# Design review: a helical minibinder for a Deinococcus radiophilus MGMT family protein

The starting design was a 64-residue minibinder that laid two helices against a helical patch, and its flanking loops, on an MGMT family protein from Deinococcus radiophilus.

Target sequence: MTRDAEFRRRILDLVARIPRGRVMTYGQLALLAGQPGAARQAGYVMNSLQGGDHGLPWQRVVNAQGRISTTKIGLGDLQLALLIHDGVDFDSSGRLNLSERQWWPEEAQEGGTPTLF

Starting design: MTEKEKREEFRRLIRAVIERLNKSKEIVRKNFPSDDPGTKNFIAAADKAIGILKAADERLKRAQ

On the binder's first helix, Glu9 met target Ser92, Phe10 lay against target Ile84 and Asp89, and Leu13 and Val17 covered target Leu80. Val17, Arg20 and Leu21 surrounded target Asp77, with Arg20 forming a salt bridge, while Ile27 reached target Ile73. On the second helix, Phe42, Ala45, Ile52 and Leu53 rested on target Gly74, Leu78, His85 and Ala81, respectively.

All structures and binding effects here were computed, so they are presumably sensible estimates but not measurements.

## Mutant 1

Replacing alanine 49 with glycine and isoleucine 52 with threonine left computed binding about level with the start. On the second helix, Gly49 kept a faint contact with target Ala81 but lost the one with Leu78, and Thr52 still met target His85. That contact apparently tolerated a smaller, more polar side chain. The starting design remained the running best.

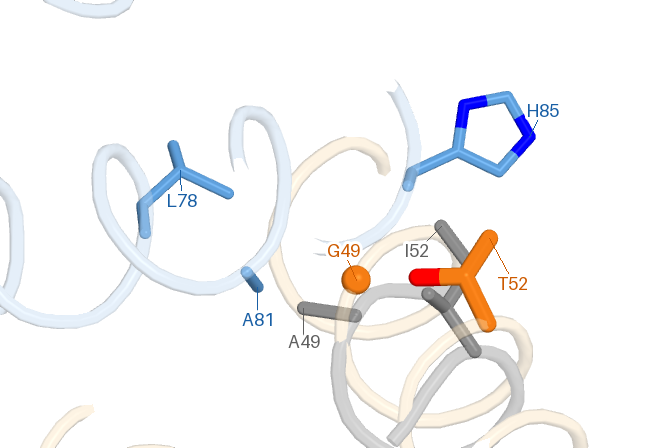
Isoleucine 52 to threonine and alanine 49 to glycine, with old side chains gray, new ones orange, and target Leu78, Ala81 and His85 blue. Only one of the repeated predictions is pictured each time, with dashes for its possible hydrogen bonds; the discussion ignores those that don't recur across predictions.

## Mutant 2

Valine 17 to glutamate, with isoleucine 27 to leucine, sent computed binding far down. The original residues had touched target Asp77, Leu80 and Ile73, but the mutant could not be placed reliably. A carboxylate beside the target's acidic Asp77 was a plausible cause, though the replacements were not separated.

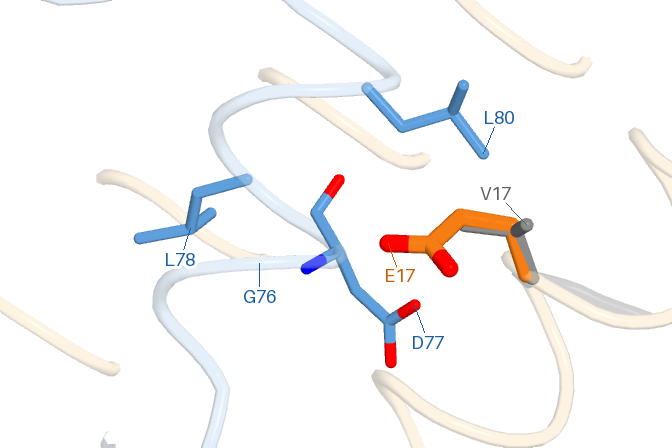
Valine 17 to glutamate, overlaid on the earlier pose, near target Asp77 and Leu80.

## Mutant 3

Computed binding went down with leucine 21 to phenylalanine, phenylalanine 42 to methionine, isoleucine 52 to asparagine and alanine 56 to threonine. These positions had faced target Asp77, Gly74, His85 and, loosely, Ile84. With changes spread so widely and no trustworthy model of the complex, none could be singled out.

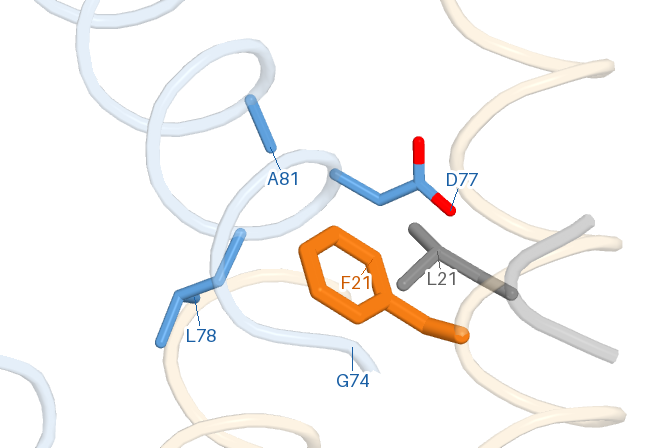
Leucine 21 to phenylalanine, with target Gly74, Asp77, Leu78 and Ala81.

## Mutant 4

Glutamate 9 to lysine, phenylalanine 10 to glycine, isoleucine 27 to glycine and phenylalanine 42 to asparagine together lowered computed binding. The binder gave up hydrophobic side chains that had met target Ile84, Ile73 and Gly74, and its position became uncertain. The glycines may also have loosened the first helix.

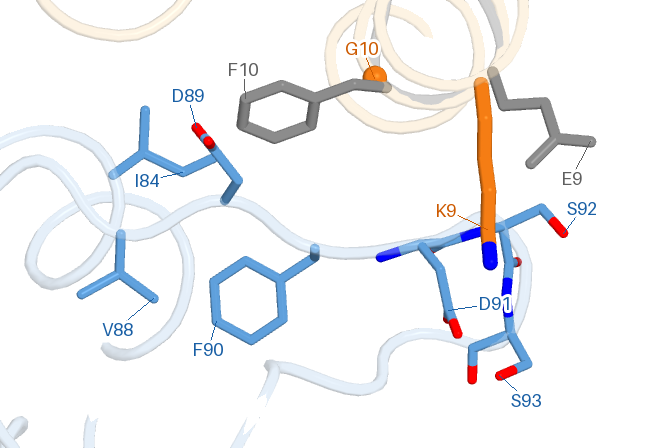
Phenylalanine 10 to glycine and glutamate 9 to lysine, superimposed on the earlier pose, beside target Ile84, Asp89 and Ser92.

## Mutant 5

With glutamate 9 to glutamine, glutamate 19 to lysine, lysine 30 to alanine and alanine 56 to lysine, computed binding went up sharply. Lys56 lay against target Ile84, which alanine had only grazed. Gln9 stayed on target Ser92, and positions 19 and 30 had no lasting target contact before or after.

The longer side chain at 56 may have helped, as may a more positive binder facing a site with several aspartates. All four replacements were carried forward in the new running best.

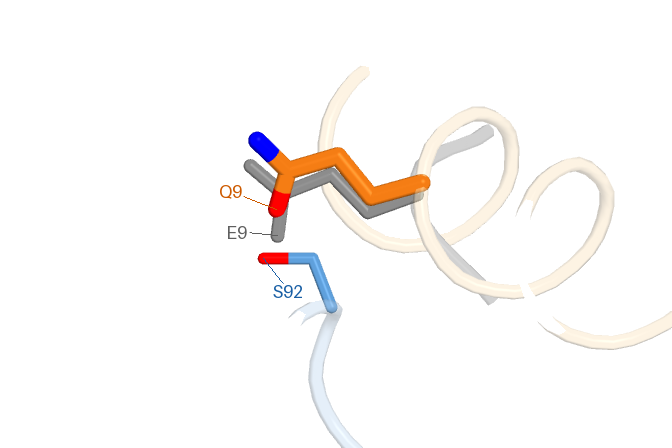
Glutamate 9 to glutamine, next to target Ser92.

## Mutant 6

Phenylalanine 10 to arginine and alanine 49 to phenylalanine brought a large drop in computed binding. No dependable pose emerged. Arginine put a charge where a ring had covered target Ile84, and the new ring at 49 may have been too bulky for the space beside target Leu78 and Ala81.

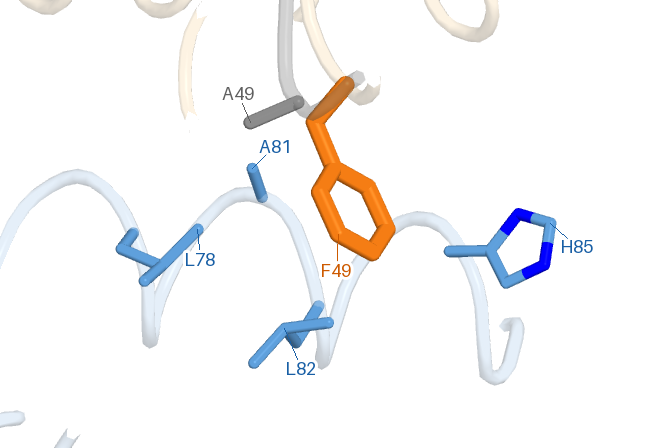
Alanine 49 to phenylalanine, among target Leu78, Ala81, Leu82 and His85.

## Mutant 7

Computed binding rose on changing valine 17 to alanine and glutamate 26 to alanine. Ala17 kept its contact with target Asp77 but no longer reached Leu80, while position 26 stayed out of the interface. New contacts appeared elsewhere: binder Ile14 with target Ile84, Ala49 with target Leu78, and Ile52 with target Ala81.

A smaller residue at 17 may have let both helices settle closer, although its effect was not isolated. This mutant became the running best.

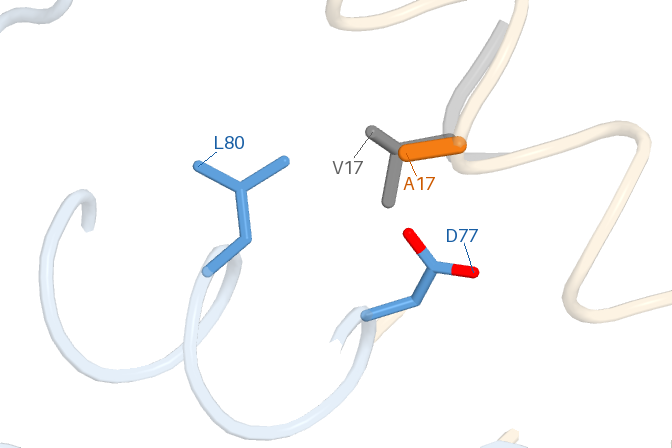
Valine 17 to alanine, beside target Asp77 and Leu80.

## Mutant 8

Alanine 17 to leucine, leucine 53 to phenylalanine and lysine 56 to leucine drove computed binding far down. In the running best, Lys56 both touched target Ile84 and formed a salt bridge with target Asp89, which leucine could not supply. Added bulk facing target Asp77 and Ala81 may also have held the helices away, but the pose was too uncertain to tell.

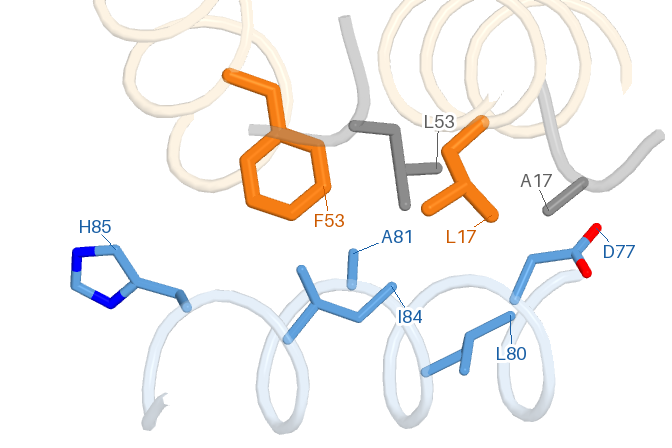
Alanine 17 to leucine and leucine 53 to phenylalanine, with target Asp77, Leu80, Ala81 and Ile84.

## Mutant 9

Computed binding fell steeply after serine 24 to asparagine and lysine 56 to proline. Ser24 had touched target Ile73, and the mutant found no convincing placement. Proline removed the charge that paired with target Asp89 and, lacking a backbone amide hydrogen, probably disturbed the second helix.

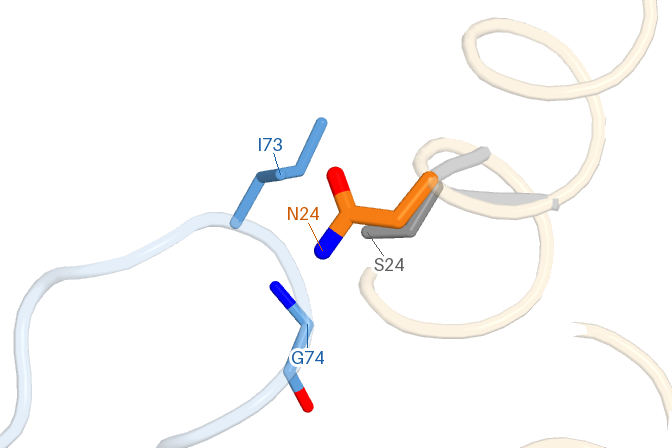
Serine 24 to asparagine, laid over the earlier pose, near target Ile73 and Gly74.

## Mutant 10

Glutamine 9 to lysine, phenylalanine 10 to tyrosine and lysine 56 to isoleucine cut computed binding heavily. In the running best, Gln9 hydrogen-bonded to target Ser92, and Phe10 sat among target Ile84, Asp89 and Phe90. The new contacts could not be established, but an awkwardly buried hydroxyl at 10 or the loss of the Lys56 salt bridge could have contributed.

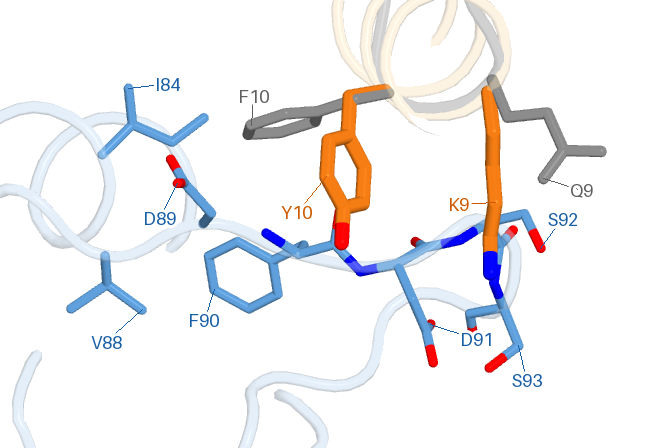
Phenylalanine 10 to tyrosine and glutamine 9 to lysine, overlaid on the earlier pose, with target Ile84, Asp89, Phe90 and Ser92.

## Mutant 11

Phenylalanine 42 to tyrosine and lysine 56 to arginine took computed binding far below the running best. Yet Tyr42 still rested on target Gly74, and Arg56 retained both the contact with target Ile84 and the salt bridge to Asp89. The contacts did not explain why such conservative replacements cost so much.

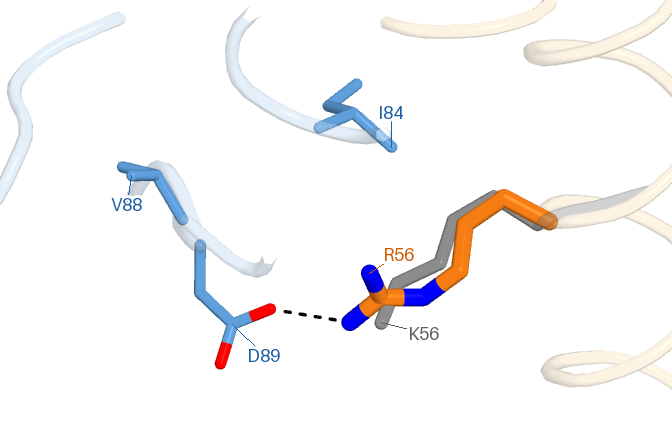
Lysine 56 to arginine, beside target Ile84, Val88 and Asp89.

## Mutant 12

Computed binding declined with glutamine 9 to serine and phenylalanine 10 to leucine. Ser9 touched target Ser92 without the hydrogen bond. Leu10 only brushed target Phe90 and no longer met Ile84 or Asp89, and binder Lys56 lost its salt bridge. The aromatic ring may therefore have both filled this corner and supported the neighbouring charge pair.

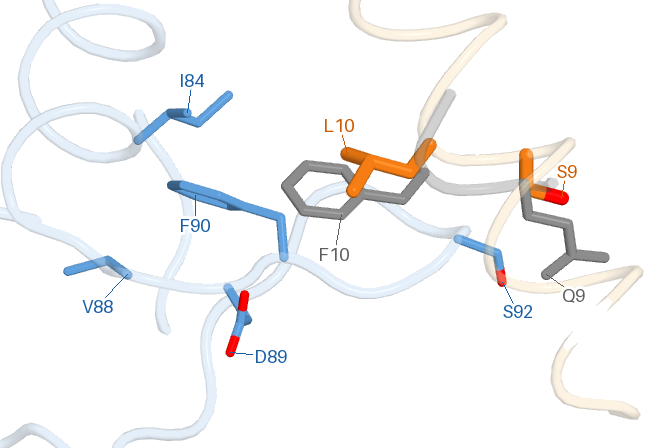
Phenylalanine 10 to leucine and glutamine 9 to serine, near target Ile84, Asp89, Phe90 and Ser92.

## Mutant 13

Leucine 13 to lysine, paired with serine 24 to tryptophan, pushed computed binding a long way down. Lys13 left target Leu80 and skimmed the target loop from Ser92 to Gly94, while Trp24 kept the contact with target Ile73. Binder Phe10 and Ile14 came off target Ile84, and Phe10 also lost target Asp89. Binder Ile52 and Leu53 gained target Ile84 and Leu80, respectively, suggesting a tilt toward the second helix once a hydrophobic contact on the first was gone.

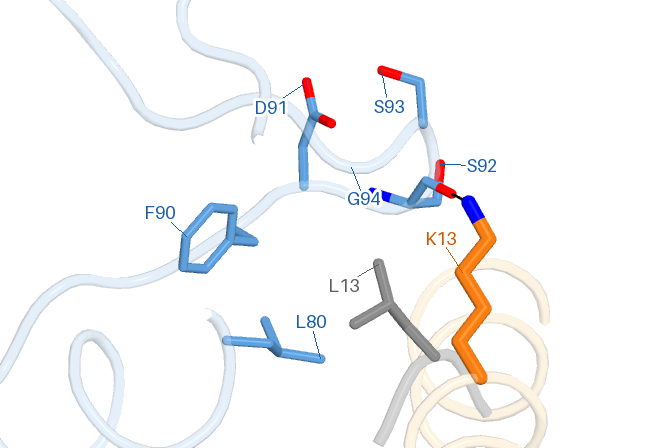
Leucine 13 to lysine, with target Leu80 and the loop from Phe90 to Gly94.

## Mutant 14

After phenylalanine 42 to leucine and lysine 56 to histidine, computed binding was much lower. Leu42 made no consistent target contact, and nearby Ala45 lost target Leu78. His56 still touched target Ile84 but did not pair with Asp89, as suits a shorter, mostly neutral side chain. The second helix seemed to have loosened at both ends.

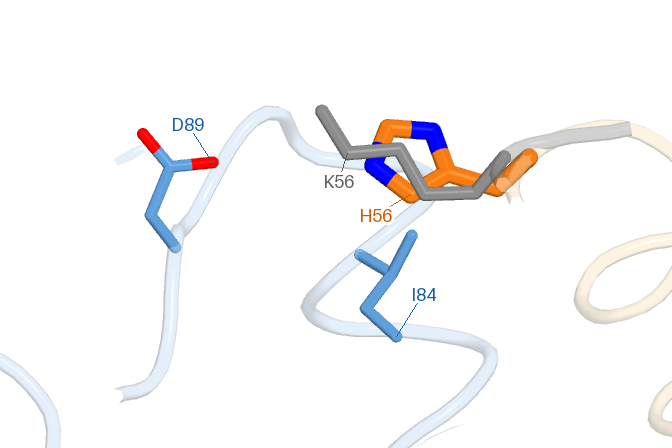
Lysine 56 to histidine, next to target Ile84 and Asp89.

## Mutant 15

Phenylalanine 10 to glutamine, leucine 21 to phenylalanine and glycine 38 to glutamate greatly reduced computed binding. The binder's placement was unresolved. Gly38 had made no stable target contact, so the likelier causes were a polar residue facing target Ile84 and Phe90 or extra bulk against target Asp77.

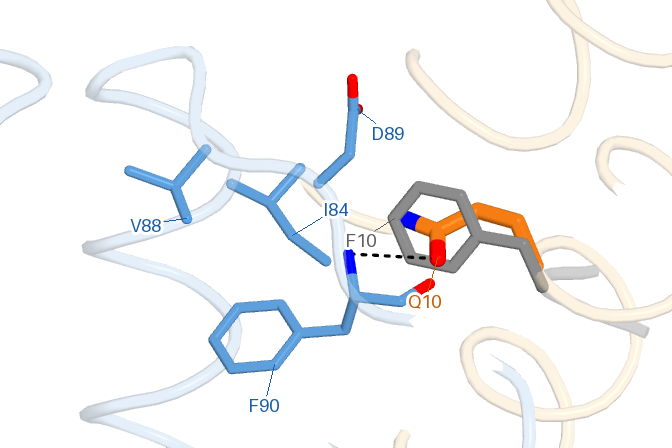
Phenylalanine 10 to glutamine, among target Ile84, Val88, Asp89 and Phe90.

## Mutant 16

Computed binding went far down with leucine 13 to phenylalanine, leucine 21 to isoleucine, phenylalanine 42 to leucine and isoleucine 52 to phenylalanine. Phe13 kept target Leu80 and added Phe90 and Gly94, Ile21 stayed on target Asp77, and Phe52 traded target Ala81 for Leu82 while keeping His85. However, Leu42 again lost target Gly74, and binder Ile14 left target Ile84. The new rings apparently did not make up for the disturbed fit.

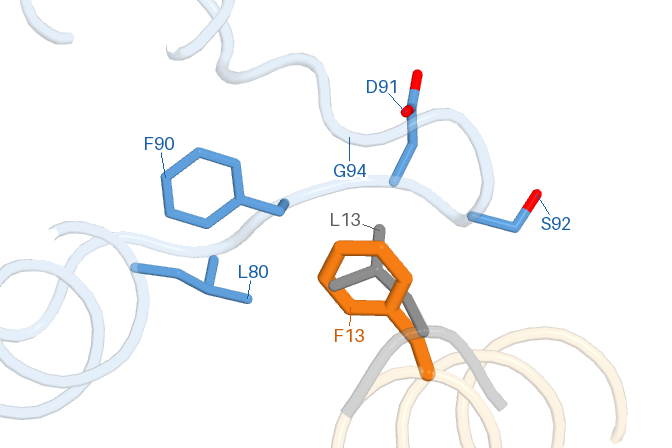
Leucine 13 to phenylalanine, near target Leu80, Phe90 and Gly94.

## Mutant 17

Arginine 20 to valine and alanine 45 to phenylalanine caused a steep fall in computed binding. Valine could not keep the salt bridge with target Asp77, and a ring at 45 may have crowded target Leu78. Without a reliable pose, either explanation remained possible.

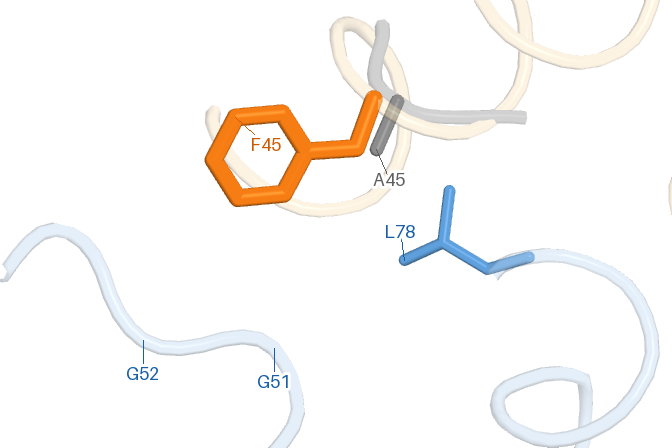
Alanine 45 to phenylalanine, with target Gly51, Gly52 and Leu78.

## Mutant 18

Glutamine 9 to alanine, asparagine 22 to histidine and isoleucine 43 to leucine raised computed binding. Ala9 still touched target Ser92 without the hydrogen bond, which was evidently dispensable. Positions 22 and 43 made no persistent target contact in either design, so the replaced residues' contacts did not explain the gain, though alanine and leucine both favor helices. All three replacements were kept.

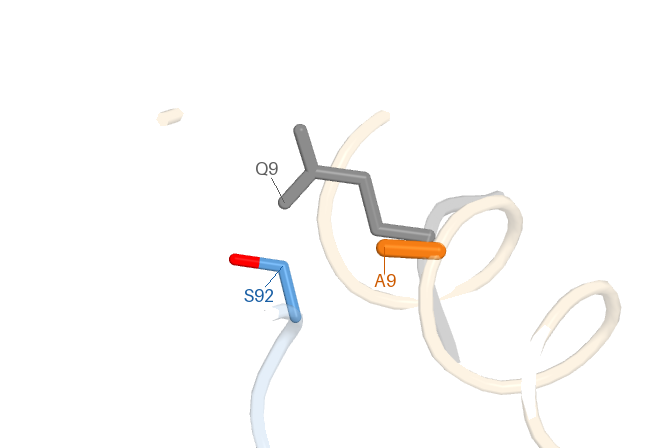
Glutamine 9 to alanine, beside target Ser92.

## The resulting design

Mutant 18, which also carried the replacements from mutants 5 and 7, was the overall best. Its interface was confidently modelled, and its computed binding was far above that of the start.

Final design: MTEKEKREAFRRLIRAAIKRLHKSKAIVRANFPSDDPGTKNFLAAADKAIGILKAKDERLKRAQ

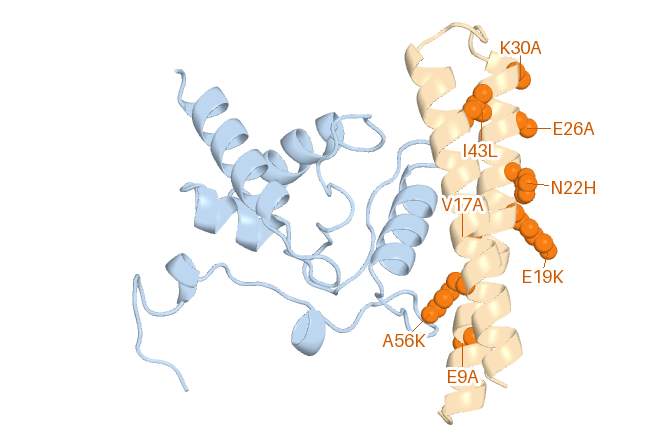
The whole final complex, with the target pale blue, the binder pale orange, and side chains that differ from the start as orange spheres.

## What this target wants from a binder

The predictions favored a hydrophobic face supported by salt bridges. On the first helix, that meant Phe10 against target Ile84, Asp89 and Phe90, with aliphatic Leu13, Ile14, Leu21 and Ile27 on target Leu80, Ile84, Asp77 and Ile73, respectively. On the second, it meant Phe42 over target Gly74 and Leu75, and Ile52 and Leu53 around target Ala81, although threonine was tolerated at 52 in the starting design. Binder Arg20 paired with target Asp77, and Lys56 with target Asp89.

Small residues were favored where the helices approached the target: alanine at binder positions 17, 45 and 49, facing target Asp77 and Leu78. Alanine also sufficed at 9.

Every mutant combined replacements, so rules for single positions remain inferences. With that limit, the predictions argued against bulk at binder positions 17, 45 and 49, charge at 13 or 17, and giving up Phe10, Arg20, Phe42 or Lys56. Even mutants carrying close relatives, tyrosine at 10 or 42 and arginine at 56, had much lower computed binding.